# Editing a nanobody against a NIL domain-containing protein

This site on a NIL domain-containing protein from Bacteroidota posed a problem of polarity. Acidic side chains lay across its strands, loops and helix, with only a little hydrocarbon among them, and a binder that covers carboxylates has to make up for the water it displaces.

Target sequence: MKLNLLSCDAQRPDRRAIANCIVAISSNISESLSNELTGILLEGDAVEIEIEDKDTASALRALRKLDIDYEIIE

Starting nanobody: QVQLQESGGGLVQPGGSLRLSCAASGSDSIINKMGWYRQAPGKQRELVAAILRNGWARYADSVKGRFTISRDNAKNTVYLQMNSLKPEDTAVYYCTARLRGRLLEYWGQGTQVTVSS

Backbone model:
């Protein structure tokens, strides 16, 4: 499943938690790349990620708990 | 669906100020990101400033310290306060909006800003 991560809507975004979440839900994103993507996302620019097809509901729930706005790409 | 109406452009002398406004209408959806782009003749369109619903703002390096973006979420309106204007700021300024959950950006028709003696 491919996602556009659009923004973090939290009043005080937790940069480390966001980066850890992206690593945890994505199959091939390193900590270094996840930190870079998190920076882009916090500036309000969209980033595309691919998540494993297993546990997609859990991944989307984790993003919502962090107030990350997203769009599913089909 | 979303209609963006810019206002506040015009002719101003170097060192002067202008305040642009842009009101969004036509959707009940939350607008997560609003912003301003500009395009000068013969140049590529460039980001000037953007602001998220939570108030986080970002600026192009060329306008930092001179321009301030703000928004009124109740009115779905974004503002750009432009101070210390330079001839290099001469461009058509476009308002943009991105709805929550959607990558697509809506664009206004643009407003001309001319900085000249």

All structures and binding changes here were computed, not measured. Every edit was made in the binder, on the best design so far.

## Round 1: p.Asn32Tyr and p.Arg58Tyr

The pair p.Asn32Tyr and p.Arg58Tyr was flagged as far looser in predicted binding than the starting design. In CDR1, Asn32 had hydrogen-bonded to target Ser7, Asp9 and Asp69; in CDR2, Arg58 had formed salt bridges with target Glu43 and Asp45. The variant could not be placed reliably, so added bulk and lost charge were both possible causes.

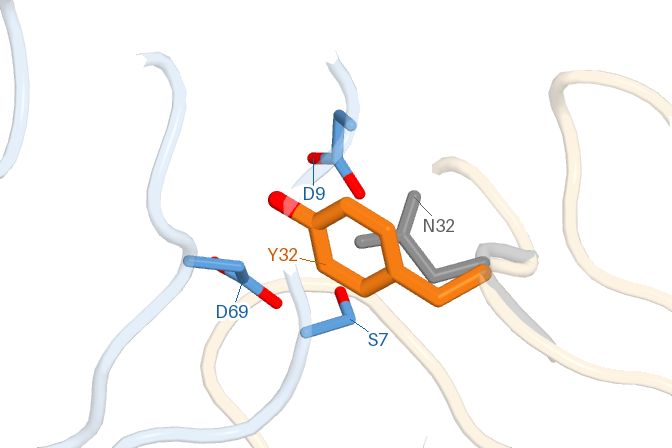
The p.Asn32Tyr edit laid onto the earlier pose, with the old side chain gray, the new one orange, and target Ser7, Asp9 and Asp69 blue. The close-ups each come from a single predicted structure, whose polar contacts are dashed; the text goes by what most predictions agree on, which may be fewer bonds.

## Round 2: p.Asn54Trp and p.Leu103His

Assessed with p.Asn54Trp and p.Leu103His, the binder was predicted to underperform the start by a wide margin. Asn54 in CDR2 had hydrogen-bonded to the backbone of target Ala10, and Leu103 in CDR3 had rested against target Leu6. No dependable complex emerged to show what replaced those contacts.

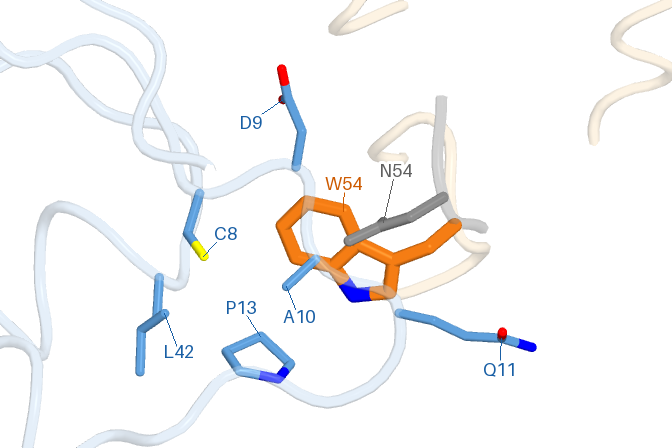
The p.Asn54Trp edit among target Cys8, Asp9, Ala10, Gln11, Pro13 and Leu42.

## Round 3: p.Asn54Trp

Predicted affinity for the lone p.Asn54Trp variant went down relative to the start. Tryptophan lay against target Asp9, Ala10 and Gln11, and its hydrogen bond went to the backbone of Asp9 instead of Ala10. A small amide apparently suited this loop better than a broad ring, despite covering less of it.

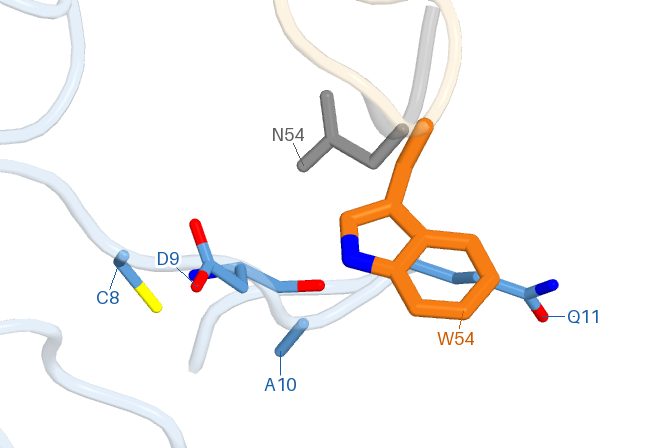
The p.Asn54Trp edit beside target Cys8, Asp9, Ala10 and Gln11.

## Round 4: p.Arg100Lys

Introducing p.Arg100Lys was predicted to leave binding about where it was. Arg100 in CDR3 had only grazed target Asp9 and Asp69, whereas lysine formed salt bridges with them. Binder Leu52 also reached target Ser7, and binder Asn54 bonded to the backbone of target Asp9. These additions brought no clear benefit, and the starting design remained the best design so far.

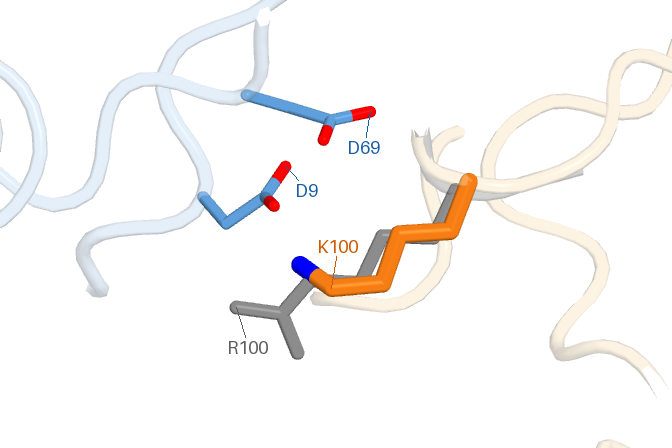
The p.Arg100Lys edit with target Asp9 and Asp69.

## Round 5: p.Asn32Met and p.Arg102Tyr

Modelled binding under p.Asn32Met and p.Arg102Tyr was improved, and both edits were carried forward. Met32 gave up asparagine's hydrogen bonds and instead packed against target Asp9 and Asp69. Tyr102 in CDR3, like the arginine before it, scarcely met target Leu6 and Glu71.

Elsewhere, binder Arg53 gained a salt bridge to target Asp9, while binder Asn54 and Arg98 gained hydrogen bonds to the target's Cys8 backbone and Ser7, respectively. Flexible methionine may have let these neighbours settle, but neither edit could be credited alone.

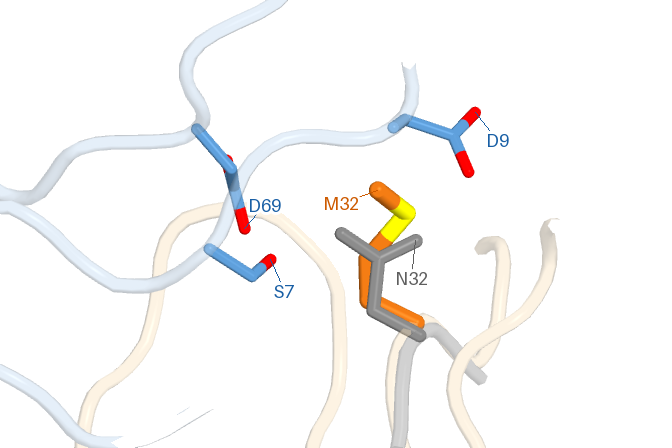
The p.Asn32Met edit with target Ser7, Asp9 and Asp69.

## Round 6: p.Arg58Lys

The computed effect of p.Arg58Lys on binding was favorable, and the edit joined the best design so far. Arg58 had formed a salt bridge with target Asp45 in the round 5 design, and lysine kept it. The contacts therefore did not explain the gain, although lysine's more compact charged group may have fitted more easily.

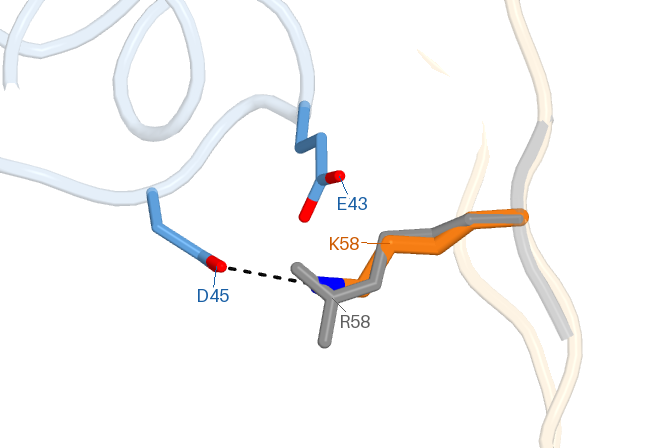
The p.Arg58Lys edit near target Glu43 and Asp45.

## Round 7: p.Arg100Gly and p.Gly101Asp

Prediction flagged p.Arg100Gly with p.Gly101Asp as probably much looser than the round 6 design. Binder Arg100 had leaned on target Asp69, to which the backbone of binder Gly101 hydrogen-bonded. The variant had no trustworthy placement. A new carboxylate beside target Asp69 could have been repelled, and moving the glycine could have reshaped CDR3.

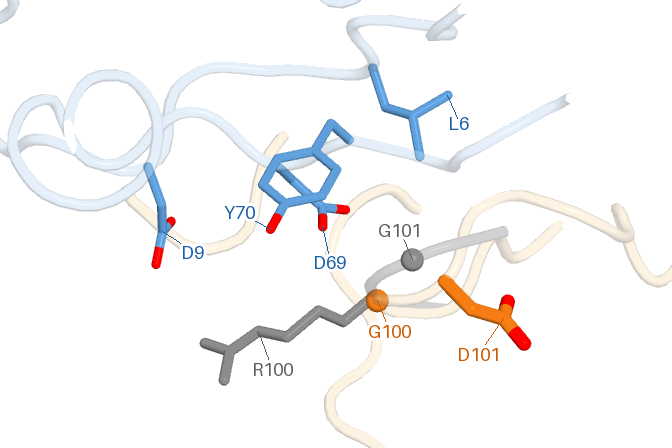
The p.Gly101Asp and p.Arg100Gly edits laid onto the earlier pose, with target Leu6, Asp9, Asp69 and Tyr70.

## Round 8: p.Met32Asn and p.Lys58Tyr

With p.Met32Asn and p.Lys58Tyr, the binder was predicted to fall far short of the best design so far. Met32 had packed against target Asp9 and Asp69, and Lys58 had paired with target Asp45; the new arrangement was uncertain. Because asparagine had been workable in the starting design, suspicion fell on the lost charge at position 58, though that edit was not isolated.

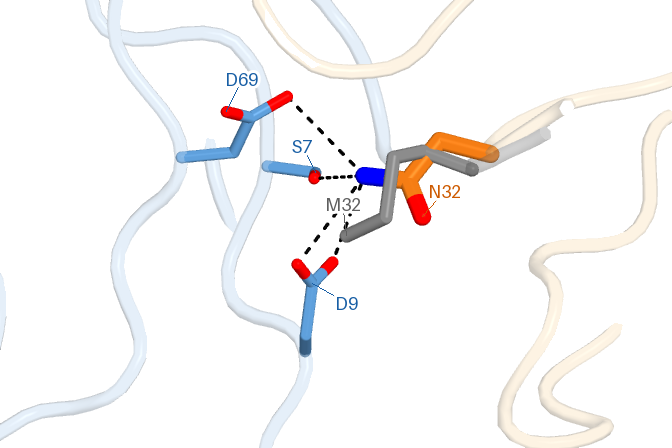
The p.Met32Asn edit with target Ser7, Asp9 and Asp69.

## Round 9: p.Leu52Ala and p.Asn54Ala

Predicted affinity for the variant carrying p.Leu52Ala and p.Asn54Ala dropped steeply. In CDR2, Leu52 had covered target Gly44, while Asn54 had touched target Asp9 and hydrogen-bonded to the backbone of Cys8 and Ala10. No binding geometry was firmly predicted. Alanine offers neither leucine's reach nor asparagine's amide, and either loss might have mattered.

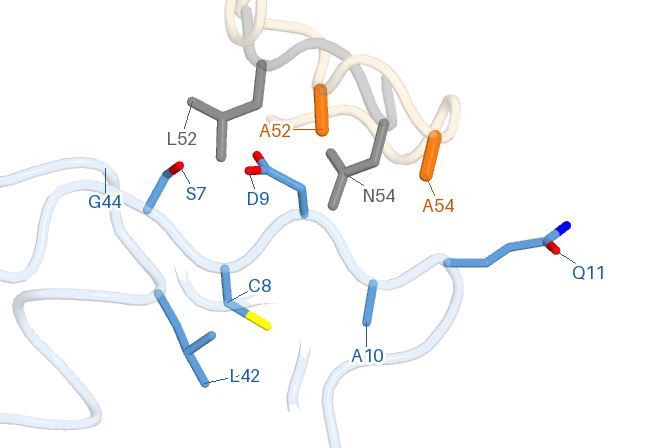
The p.Asn54Ala and p.Leu52Ala edits with target Ser7 through Gln11, Leu42 and Gly44.

## Round 10: p.Met32Tyr

Introducing p.Met32Tyr was expected to lower binding sharply. Methionine had fitted against target Asp9 and Asp69, and this edit alone left the binder without a reliable placement. A rigid ring probably could not use the space that had accommodated the slimmer methionine and asparagine.

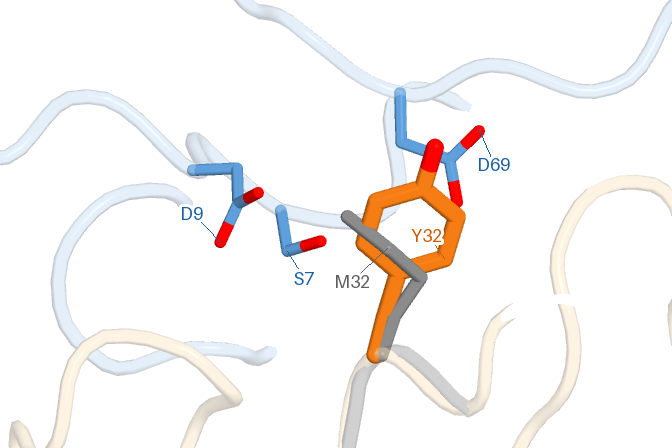
The p.Met32Tyr edit laid onto the earlier pose, with target Ser7, Asp9 and Asp69.

## Round 11: p.Tyr102Asn

Predicted binding under p.Tyr102Asn was impaired. Old and new side chains alike made only glancing contact with target Leu6 and Glu71, so the contacts offered no explanation. Tyrosine may have helped support the shape of CDR3, and it was retained.

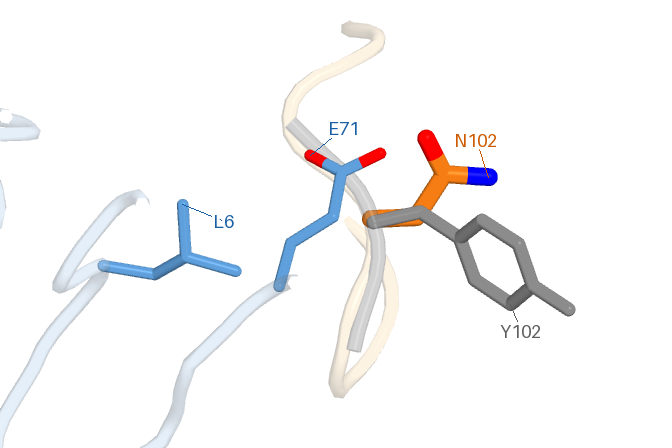
The p.Tyr102Asn edit near target Leu6 and Glu71.

## Round 12: p.Arg53Asp and p.Tyr102Phe

The modelled effect of p.Arg53Asp and p.Tyr102Phe on binding was strongly detrimental. Arg53 had lain against target Asp9 in a salt bridge, whereas Tyr102 had merely brushed target Leu6 and Glu71. The variant's position was unresolved. Setting acid against acid seemed a likelier cause than removing a peripheral hydroxyl, but the edits were not separated.

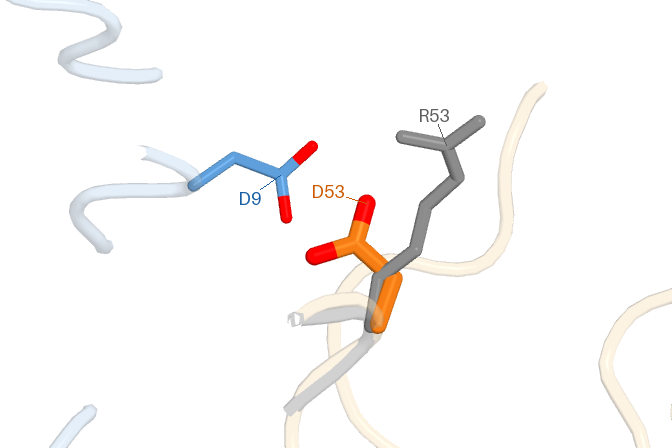
The p.Arg53Asp edit laid onto the earlier pose, with target Asp9.

## Round 13: p.Lys33Ala and p.Lys58Pro

Together, p.Lys33Ala and p.Lys58Pro were flagged as far looser in prediction than the round 6 design, still the best design so far. Both lysines had formed salt bridges with target Asp45, and Lys33 in CDR1 had also hydrogen-bonded to the backbone of target Gly44. No convincing complex resulted, perhaps because this acidic loop lost its partners or because proline strained the binder's backbone.

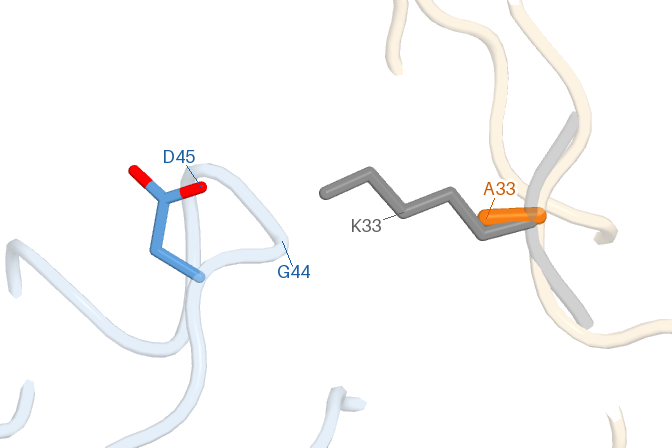
The p.Lys33Ala edit laid onto the earlier pose, with target Gly44 and Asp45.

## Round 14: p.Trp56Thr and p.Leu103Lys

Assessed with p.Trp56Thr and p.Leu103Lys, the binder was predicted to outperform the round 6 design, and both edits were kept. Trp56 in CDR2 had packed against target Glu43; threonine only skimmed target Leu42. Lys103 preserved leucine's contact with target Leu6 and its backbone hydrogen bond to target Glu71, and also reached target Ala46.

Lysine's methylene chain could plausibly stand in for leucine while bringing positive charge to an acidic surface. Removing the bulky tryptophan might equally have contributed.

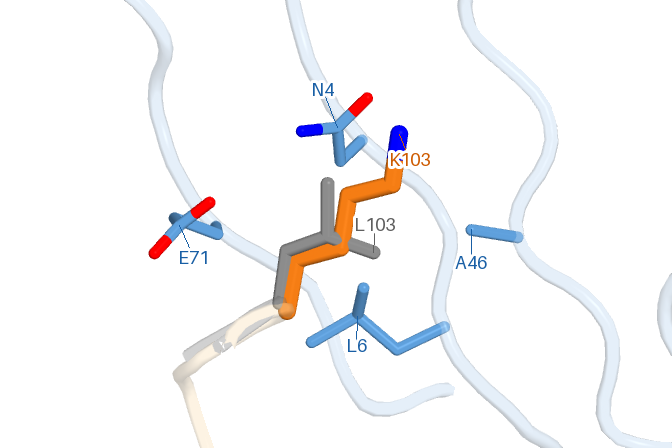
The p.Leu103Lys edit with target Asn4, Leu6, Ala46 and Glu71.

## Round 15: p.Leu52Trp and p.Lys103Pro

Predicted affinity with p.Leu52Trp and p.Lys103Pro fell far below that of the round 14 design. Leu52 had sat against target Ser7 and Gly44, where tryptophan may have been too large. Proline lacks both the reach that took Lys103 to target Leu6 and Ala46 and the backbone NH that presumably bonded to target Glu71. Without a credible placement, both explanations remained inferences.

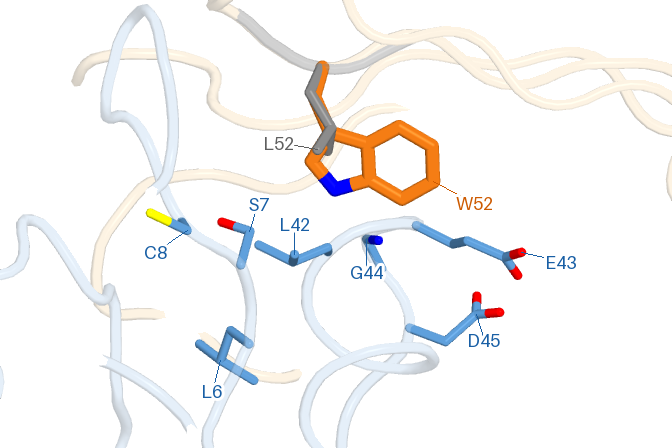
The p.Leu52Trp edit laid onto the earlier pose, with target Leu6 through Cys8 and Leu42 through Asp45.

## Round 16: p.Met32Phe

Introducing p.Met32Phe greatly lowered predicted binding. The ring packed against target Ser7 and Gly44 instead of Asp9 and Asp69. Binder Arg53 lost its salt bridge to target Asp9, binder Asn54 lost its bond to the target's Cys8 backbone, and binder Leu52 exchanged target Ser7 for Glu43.

New packing of binder Lys33 against target Gly44 and a hydrogen bond from binder Arg98 to the target's Leu6 backbone did not compensate. The ring seemed to have shifted the surrounding interface, consistent with the result for tyrosine.

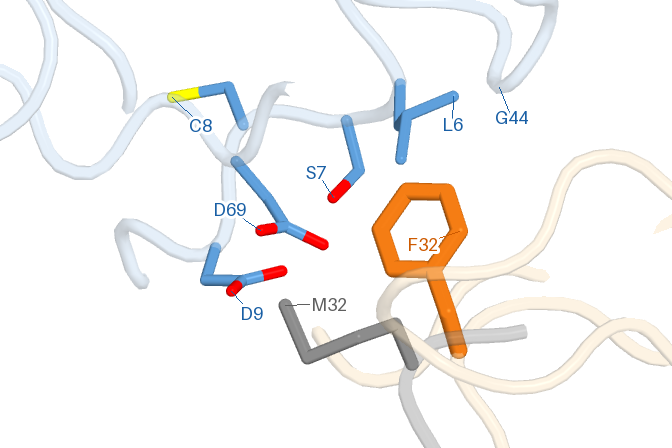
The p.Met32Phe edit with target Leu6 through Asp9, Gly44 and Asp69.

## Round 17: p.Leu52Val and p.Tyr102Trp

Computed binding under p.Leu52Val and p.Tyr102Trp was severely impaired, and neither edit was kept. Where leucine had packed against target Ser7 and Gly44, the shorter valine hardly reached them or Glu43. Trp102 stayed as marginal to target Leu6 and Glu71 as tyrosine had been. Lost packing at position 52 was the more visible explanation, although round 11 had shown that position 102 could matter too.

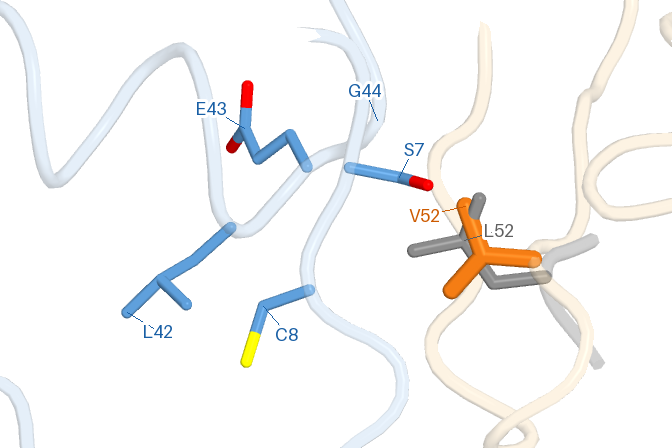
The p.Leu52Val edit with target Ser7, Cys8, Leu42, Glu43 and Gly44.

## The design with p.Asn32Met, p.Trp56Thr, p.Arg58Lys, p.Arg102Tyr and p.Leu103Lys

The round 14 design was the best overall, predicted to bind far better than the start, with a confidently modelled interface.

Final sequence: QVQLQESGGGLVQPGGSLRLSCAASGSDSIIMKMGWYRQAPGKQRELVAAILRNGTAKYADSVKGRFTISRDNAKNTVYLQMNSLKPEDTAVYYCTARLRGYKLEYWGQGTQVTVSS

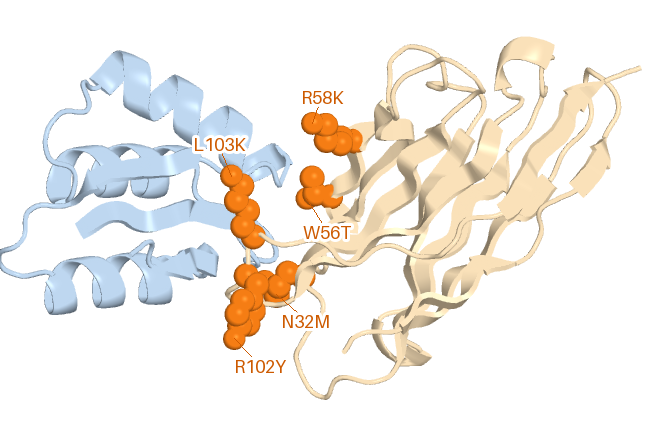
The whole final complex, with the target pale blue, the binder pale orange and side chains that differ from the start as orange spheres.

The predictions favored positive side chains facing the target's acids: binder Lys33 at Asp45, Arg53 at Asp9, Lys58 at Glu43 and Asp45, and Arg98 at Asp69. They also favored non-aromatic packing, with binder Met32 against target Asp9 and Asp69, Leu52 against target Ser7 and Gly44, and Lys103 along target Leu6 and Ala46. A small amide at binder position 54 suited the target's loop backbone, while the backbones of binder Gly101 and Lys103 held target Asp69 and Glu71. Tyrosine was preferred to asparagine at binder position 102.

Single edits argued against aromatic rings at binder positions 32 and 54. Paired edits, less conclusively, argued against resizing Leu52, removing the charges at 33 and 58, placing acids at 53 or 101, and putting proline at 58 or 103. Extra salt bridges alone, as at position 100, did not ensure better predicted binding.